Biochemist: The target is the bacterial phosphoenolpyruvate synthase regulatory protein: MHFALDNDDGARTRHYNAADIILVGVSRSGKTPTSLYLALQFGIRAANYPLTEDDLYDNQLPKALREHKDKLFGLLIDTDRLVKIRQERRAGSRYSSYQQCQQEQRAIQGIYITHGIPSLDVSEMSVEEIATRILQMTGLKRRIG

The starting minibinder is: PSEDEDDFEELLEEALDILRKVIKERREAARHNADDDDADDFLTEEGFDRLMESVESLFFDDDYSEEALERFKERFREVIREEQ

Here is the predicted structure of the unmutated complex.
Amino acid sequence: MHFALDNDDGARTRHYNAADIILVGVSRSGKTPTSLYLALQFGIRAANYPLTEDDLYDNQLPKALREHKDKLFGLLIDTDRLVKIRQERRAGSRYSSYQQCQQEQRAIQGIYITHGIPSLDVSEMSVEEIATRILQMTGLKRRIG
Amino acid sequence: PSEDEDDFEELLEEALDILRKVIKERREAARHNADDDDADDFLTEEGFDRLMESVESLFFDDDYSEEALERFKERFREVIREEQ
């Protein structure tokens, strides 16, 4: 069975139900390569949720994640790195400003703390290091050898 | 070229590097174990299909096109074939 490629809420629900872990963080925070490494090396079914500005409202978990709290793992990156990433997409906007990026990272960290979501600052880490630390912190066990 | 196209190429190259590294690591583990039980499971048709299901799920989160996914699958298959 394969997952749907569109924004069908039913497909996302089945995807998260099947996942062993859901990586949460902003776009390009390393979620996808880490998920690939977990799947390829350890057989861990990883899913992603890209946090956006709209998700950071009032310290609530995004609706799609609320039934999966026990599967969440949060990624954090340096504000400077987030600014650089966003300037490559939309230079000179409030979206890419240092102040906006800093506020978003603080809000993201606040969500992780409020909801007991384990998290990791990945700014200086390789994909292999990130994946290994996730397994250590969550106790997830490899499914294939 | 759009910014989406550049992001895809970065993702693809990183994914292929991870795949090559994992293939190498799993084959070294199989040599140590002396049992040839499941070291290269993803080289089977069923194992490849499971791997591609995981890859497809990741494309939900980044809103990539179906064409990008098919290209991703082609490159993965080539790397796996080359590493056999």

Structural biologist: All structures and effects on binding here are computed, not measured, and may be mistaken.

Biochemist: What does D7L/D62Y do to the binder?

Structural biologist: It ranks about level with the start, which we keep. On the first helix, D7 gives up salt bridges to target R28 and R89, while loop residue D62 loses its hydrogen bond to target T32. The binder shifts and I18 reaches target L36, perhaps compensating.

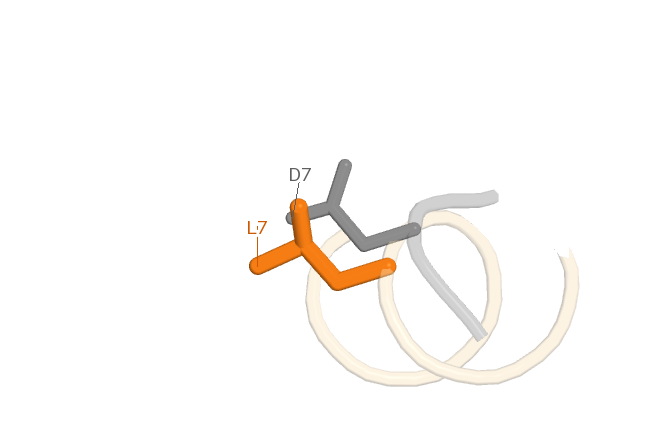
D7L, with no target residue near enough to draw; close-ups show old side chains in gray, new ones in orange and target residues in blue. Each close-up shows one of several predicted models, with close polar atoms joined by dashes; some don't hold up in repeat predictions, and the text doesn't count them.

Biochemist: And D7E/K21L?

Structural biologist: Predicted affinity is essentially unchanged, so the start stays. E7 only grazes target R89. L21 trades lysine's salt bridge with target E128 for packing against E128 and Y37, suggesting that this charge pair is replaceable.

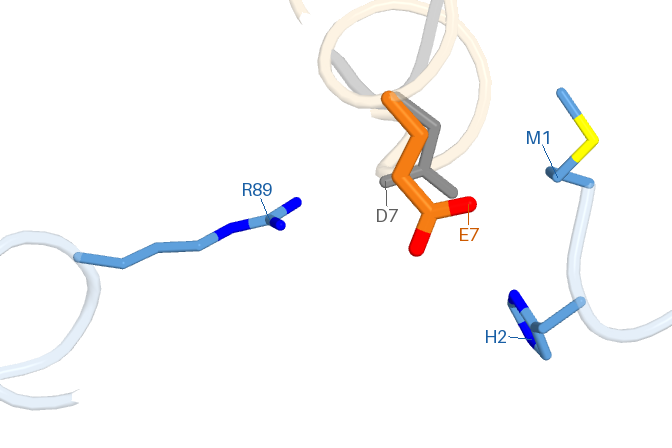
D7E beside target M1, H2 and R89.

Biochemist: What about L51S/F60R, on the second helix?

Structural biologist: That mutant ranks higher and becomes the best design so far. Position 51 loses most of its contact with target L40, and position 60 leaves target F3 and L5. The binder resettles, and its D61 backbone gains a hydrogen bond to target R12, but the contacts don't readily explain the improvement.

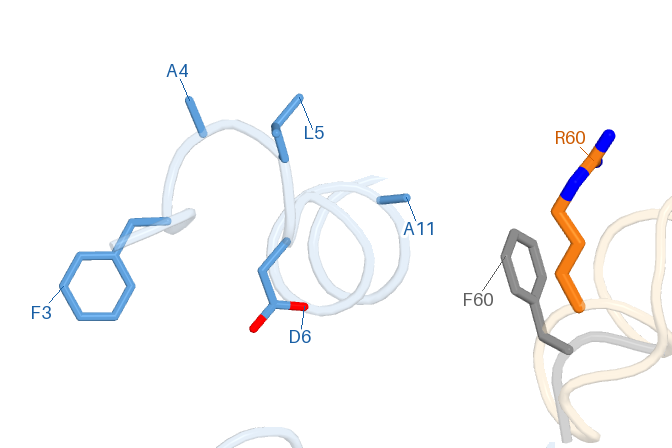
F60R near target F3, L5 and A11.

Biochemist: On that background, how does E10Y/E14S/E25F fare?

Structural biologist: It comes out behind in the prediction. The glutamates supplied a salt bridge to target R89, packing on P33 and a hydrogen bond to Y37, respectively. Their replacements make little contact, which may outweigh removing the repulsion between binder E25 and target E128.

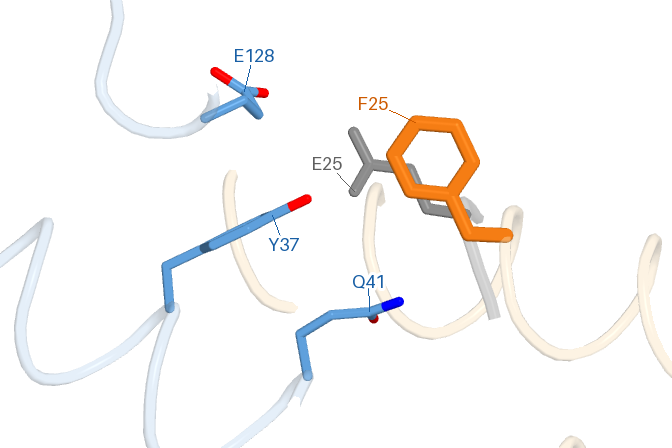
E25F with target Y37, Q41 and E128.

Biochemist: What happens with L11V/V22I/R26S?

Structural biologist: Predicted affinity is lower, and no reliable binding arrangement emerges. Previously, L11 lay against target T32, V22 against Y37, L40 and Q41, and R26 hydrogen-bonded to the Q41 backbone. Serine probably cannot reach that far, though any of these changes could be responsible.

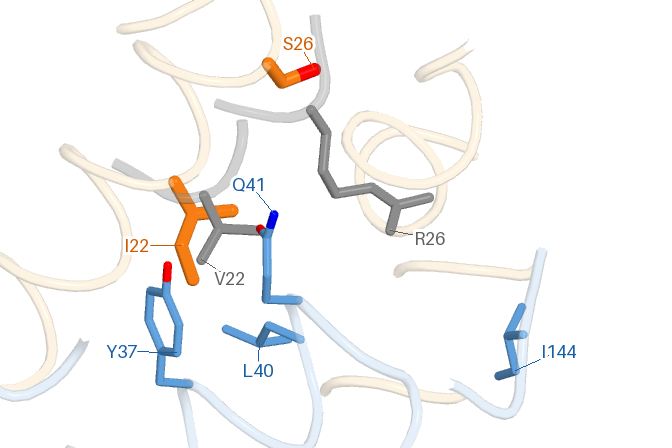
V22I and R26S with target Y37, L40, Q41 and I144.

Biochemist: And I18V/K21L/D61T?

Structural biologist: It ranks about the same and isn't carried forward. V18 holds target P33 and Y37 and adds L36, while L21 leaves target E128 for Y37. T61 loses aspartate's hydrogen bonds, but binder R26 and R60 pick up contacts, possibly balancing the losses.

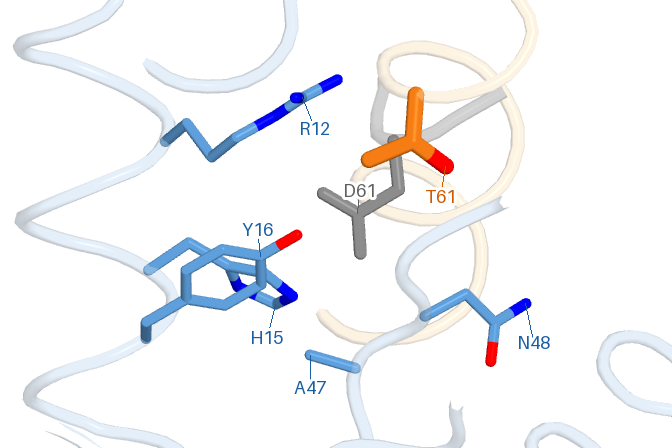
D61T among target R12, H15, Y16, A47 and N48.

Biochemist: How about A15M/I18Y/S57T?

Structural biologist: It ranks far lower, and its placement is uncertain. Binder A15 and S57 only brushed target L36 and H15, whereas I18 sat against P33 and Y37. Tyrosine might crowd that patch, but its effect isn't isolated.

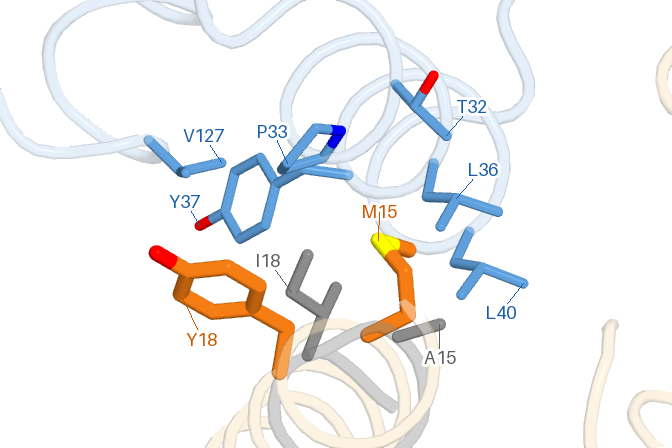
I18Y and A15M, overlaid on the earlier complex near target P33, L36 and Y37.

Biochemist: What comes of L19E/R26Y?

Structural biologist: Predicted affinity is much lower, with no dependable model of the complex. L19 lay at the edge of target L40, a hydrophobic neighbor unsuited to a carboxylate. Replacing R26 also removes the side chain that bonded to the target Q41 backbone and rested on I144.

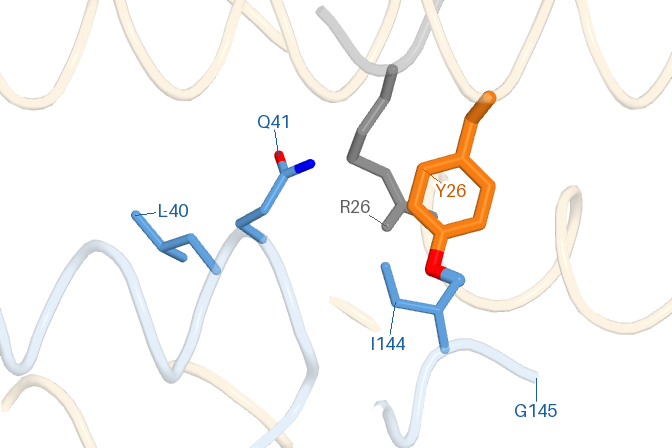
R26Y near target L40, Q41 and I144.

Biochemist: And S54D/D61T?

Structural biologist: This one comes out behind in the prediction. D54 merely skims target A39 and R45. As the binder shifts, T61 makes no lasting contact where aspartate had bonded to target R12, H15 and N48, a plausible cost.

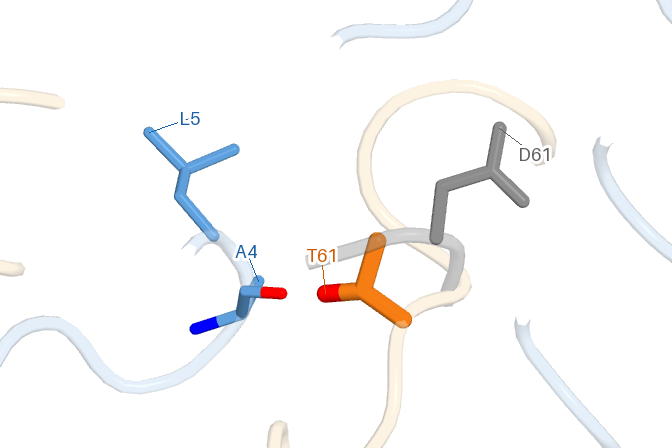
D61T near target A4 and L5, with the earlier binder superimposed.

Biochemist: Where does A15G/L19R/D38E land?

Structural biologist: It ranks much lower, without a trustworthy docking position. The original residues lightly touched target L36, L40 and I144, respectively. Glycine can destabilize a helix, and arginine again puts charge at position 19; either could contribute.

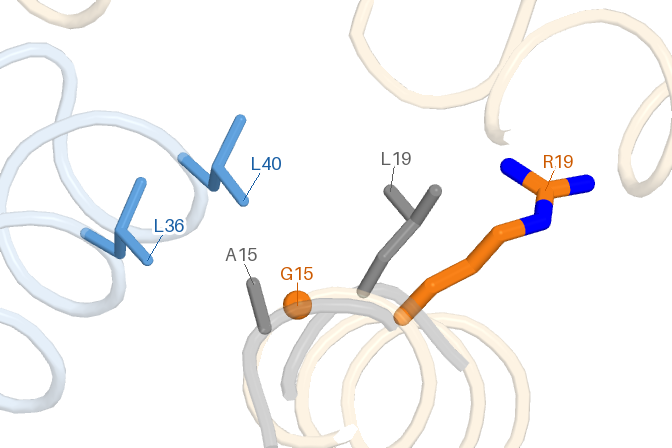
L19R and A15G, overlaid on the earlier complex beside target L36 and L40.

Biochemist: What about E14S/S54A?

Structural biologist: Predicted affinity is lower. A54 grazes target A39 just as serine did, but S14 loses glutamate's packing on target P33. Both mutants with E14S have fallen behind, hinting that side-chain length matters there.

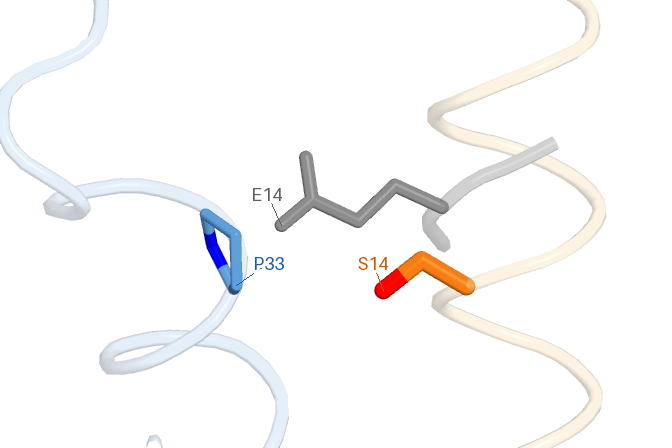
E14S beside target P33.

Biochemist: And V22W/E25S/R26F?

Structural biologist: It comes out far behind in the prediction, and where it would sit is unclear. Tryptophan may be too large for valine's place against target Y37, L40 and Q41. The side chains that hydrogen-bonded to target Y37 and the Q41 backbone are replaced too.

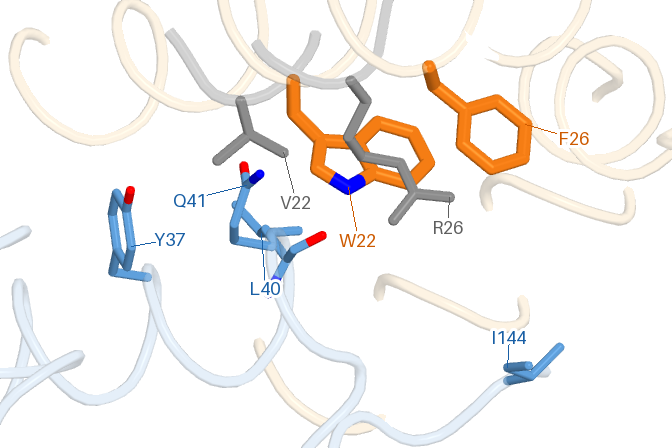
V22W and R26F with target Y37, L40, Q41 and I144.

Biochemist: How does R26L/L58F do?

Structural biologist: It ranks far lower, with no convincing binding geometry. Binder L58 nestled among target S35, L36, A47 and N48, where a rigid ring may not fit. Every mutant replacing R26 has also lost ground, though always alongside other changes.

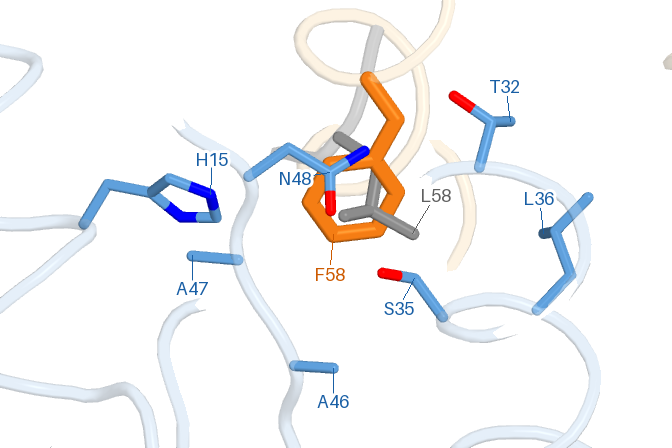
L58F among target S35, L36, A47 and N48.

Biochemist: What does V22L/D61Y give?

Structural biologist: Lower predicted affinity. L22 keeps target L40 and Q41 but loses Y37, as does binder E25. Y61 leaves target N48 to lie against A11, R12 and H15, bonding to the A11 backbone. Those new contacts apparently don't repay the losses.

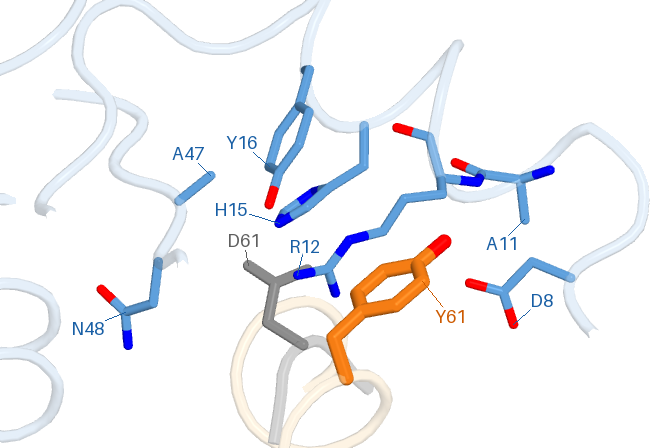
D61Y with target A11, R12, H15 and N48.

Biochemist: And L11E/K21R?

Structural biologist: The ranking hardly moves, so we stay with L51S/F60R. Arginine preserves the salt bridge to target E128. E11 has less contact with target T32 than leucine did, which seems tolerable.

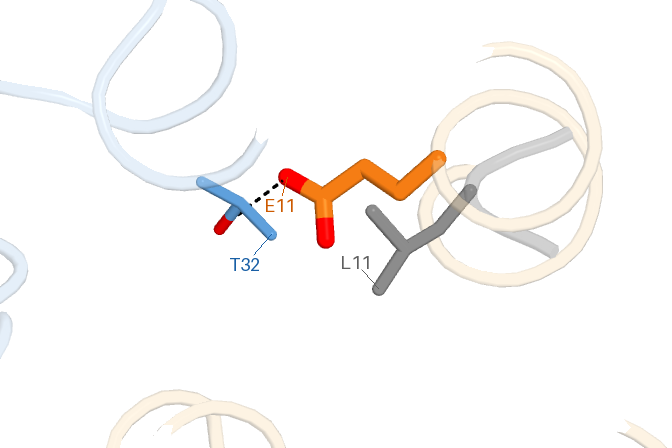
L11E beside target T32.

Biochemist: What happens with A15L/S54N?

Structural biologist: Predicted affinity is higher, making this the best design so far. Where alanine just reached target L36, leucine packs against T32, P33 and L36, plausibly filling spare hydrophobic space. N54 lightly touches the surface around target R45, and binder D62 gains a hydrogen bond to target N48. Neither change can be credited alone.

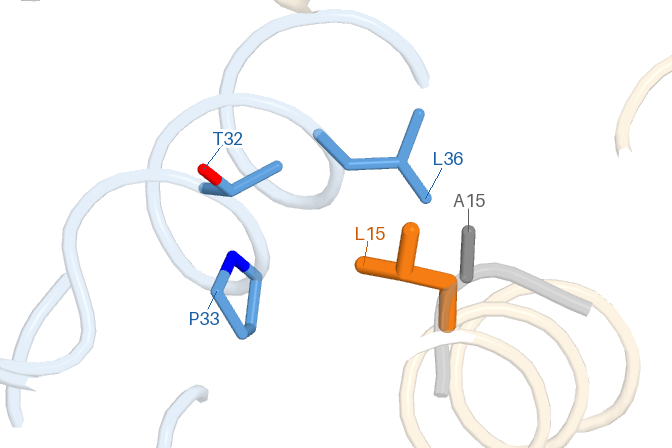
A15L against target T32, P33 and L36.

Biochemist: Building on that, what about D61S/F76N?

Structural biologist: It ranks much lower. S61 keeps the bond to the target N48 backbone but loses the one to H15. On the third helix, N76 gives up phenylalanine's light touch on target L40. These losses look modest, so a polar residue at 76 may also disturb the binder's own core.

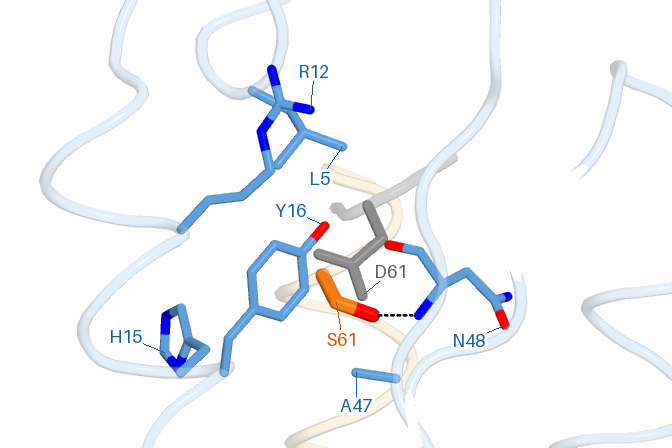
D61S near target H15, A47 and N48.

Biochemist: And E25Q/S57L/D61T?

Structural biologist: It comes out far ahead in the prediction and is carried forward. Neutral Q25 exchanges a hydrogen bond to target Q41 for bonds to Y37 and the acidic E128. L57 extends serine's contact with target H15 to A19, R45, A46 and A47. T61 retains the bond to the target N48 backbone and packs on H15, Y16 and A47. Earlier mutants with D61T brought no gain, so any benefit from threonine probably depends on its neighbors.

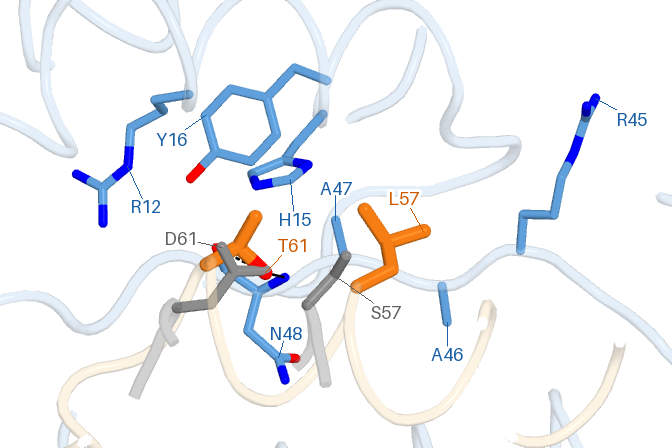
D61T and S57L with target H15, Y16, R45, A47 and N48.

Biochemist: Which design is best overall?

Structural biologist: The one carrying A15L/E25Q/L51S/S54N/S57L/F60R/D61T, which ranks far higher than the start and has a confidently predicted interface: PSEDEDDFEELLEELLDILRKVIKQRREAARHNADDDDADDFLTEEGFDRSMENVELLFRTDDYSEEALERFKERFREVIREEQ

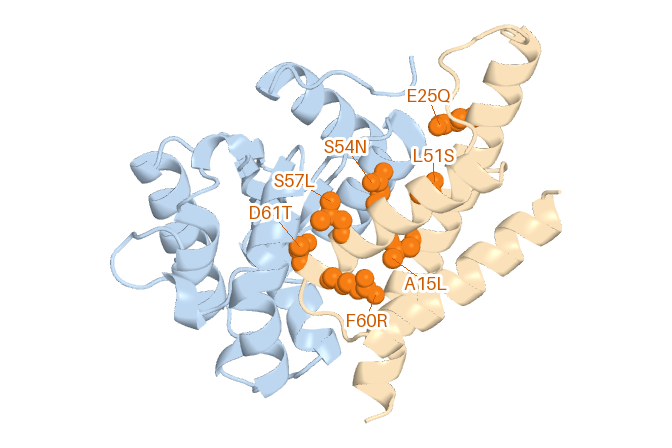
The final complex, with the target pale blue, the binder pale orange and side chains differing from the start as orange spheres.

Biochemist: So what does this target want from a binder?

Structural biologist: The predictions favor moderately sized aliphatic side chains along the target helix bearing P33, L36, Y37 and L40: binder L15, I18, L19, V22 and L58. Beside that, they favor L57 and T61 together against target H15 and the strand around A47 and N48.

They also favor polar partners at the edges: Q25 for target Y37 and E128, R26 for the backbone near L40, and D62 for K31, T32 and N48. Positions 7, 11 and 21 appear more forgiving.

They disfavor aromatic rings at 18, 22 and 58, charge at 19, serine at 14, and replacing R26 or F76. Because every mutant combines changes, each of these preferences remains an inference.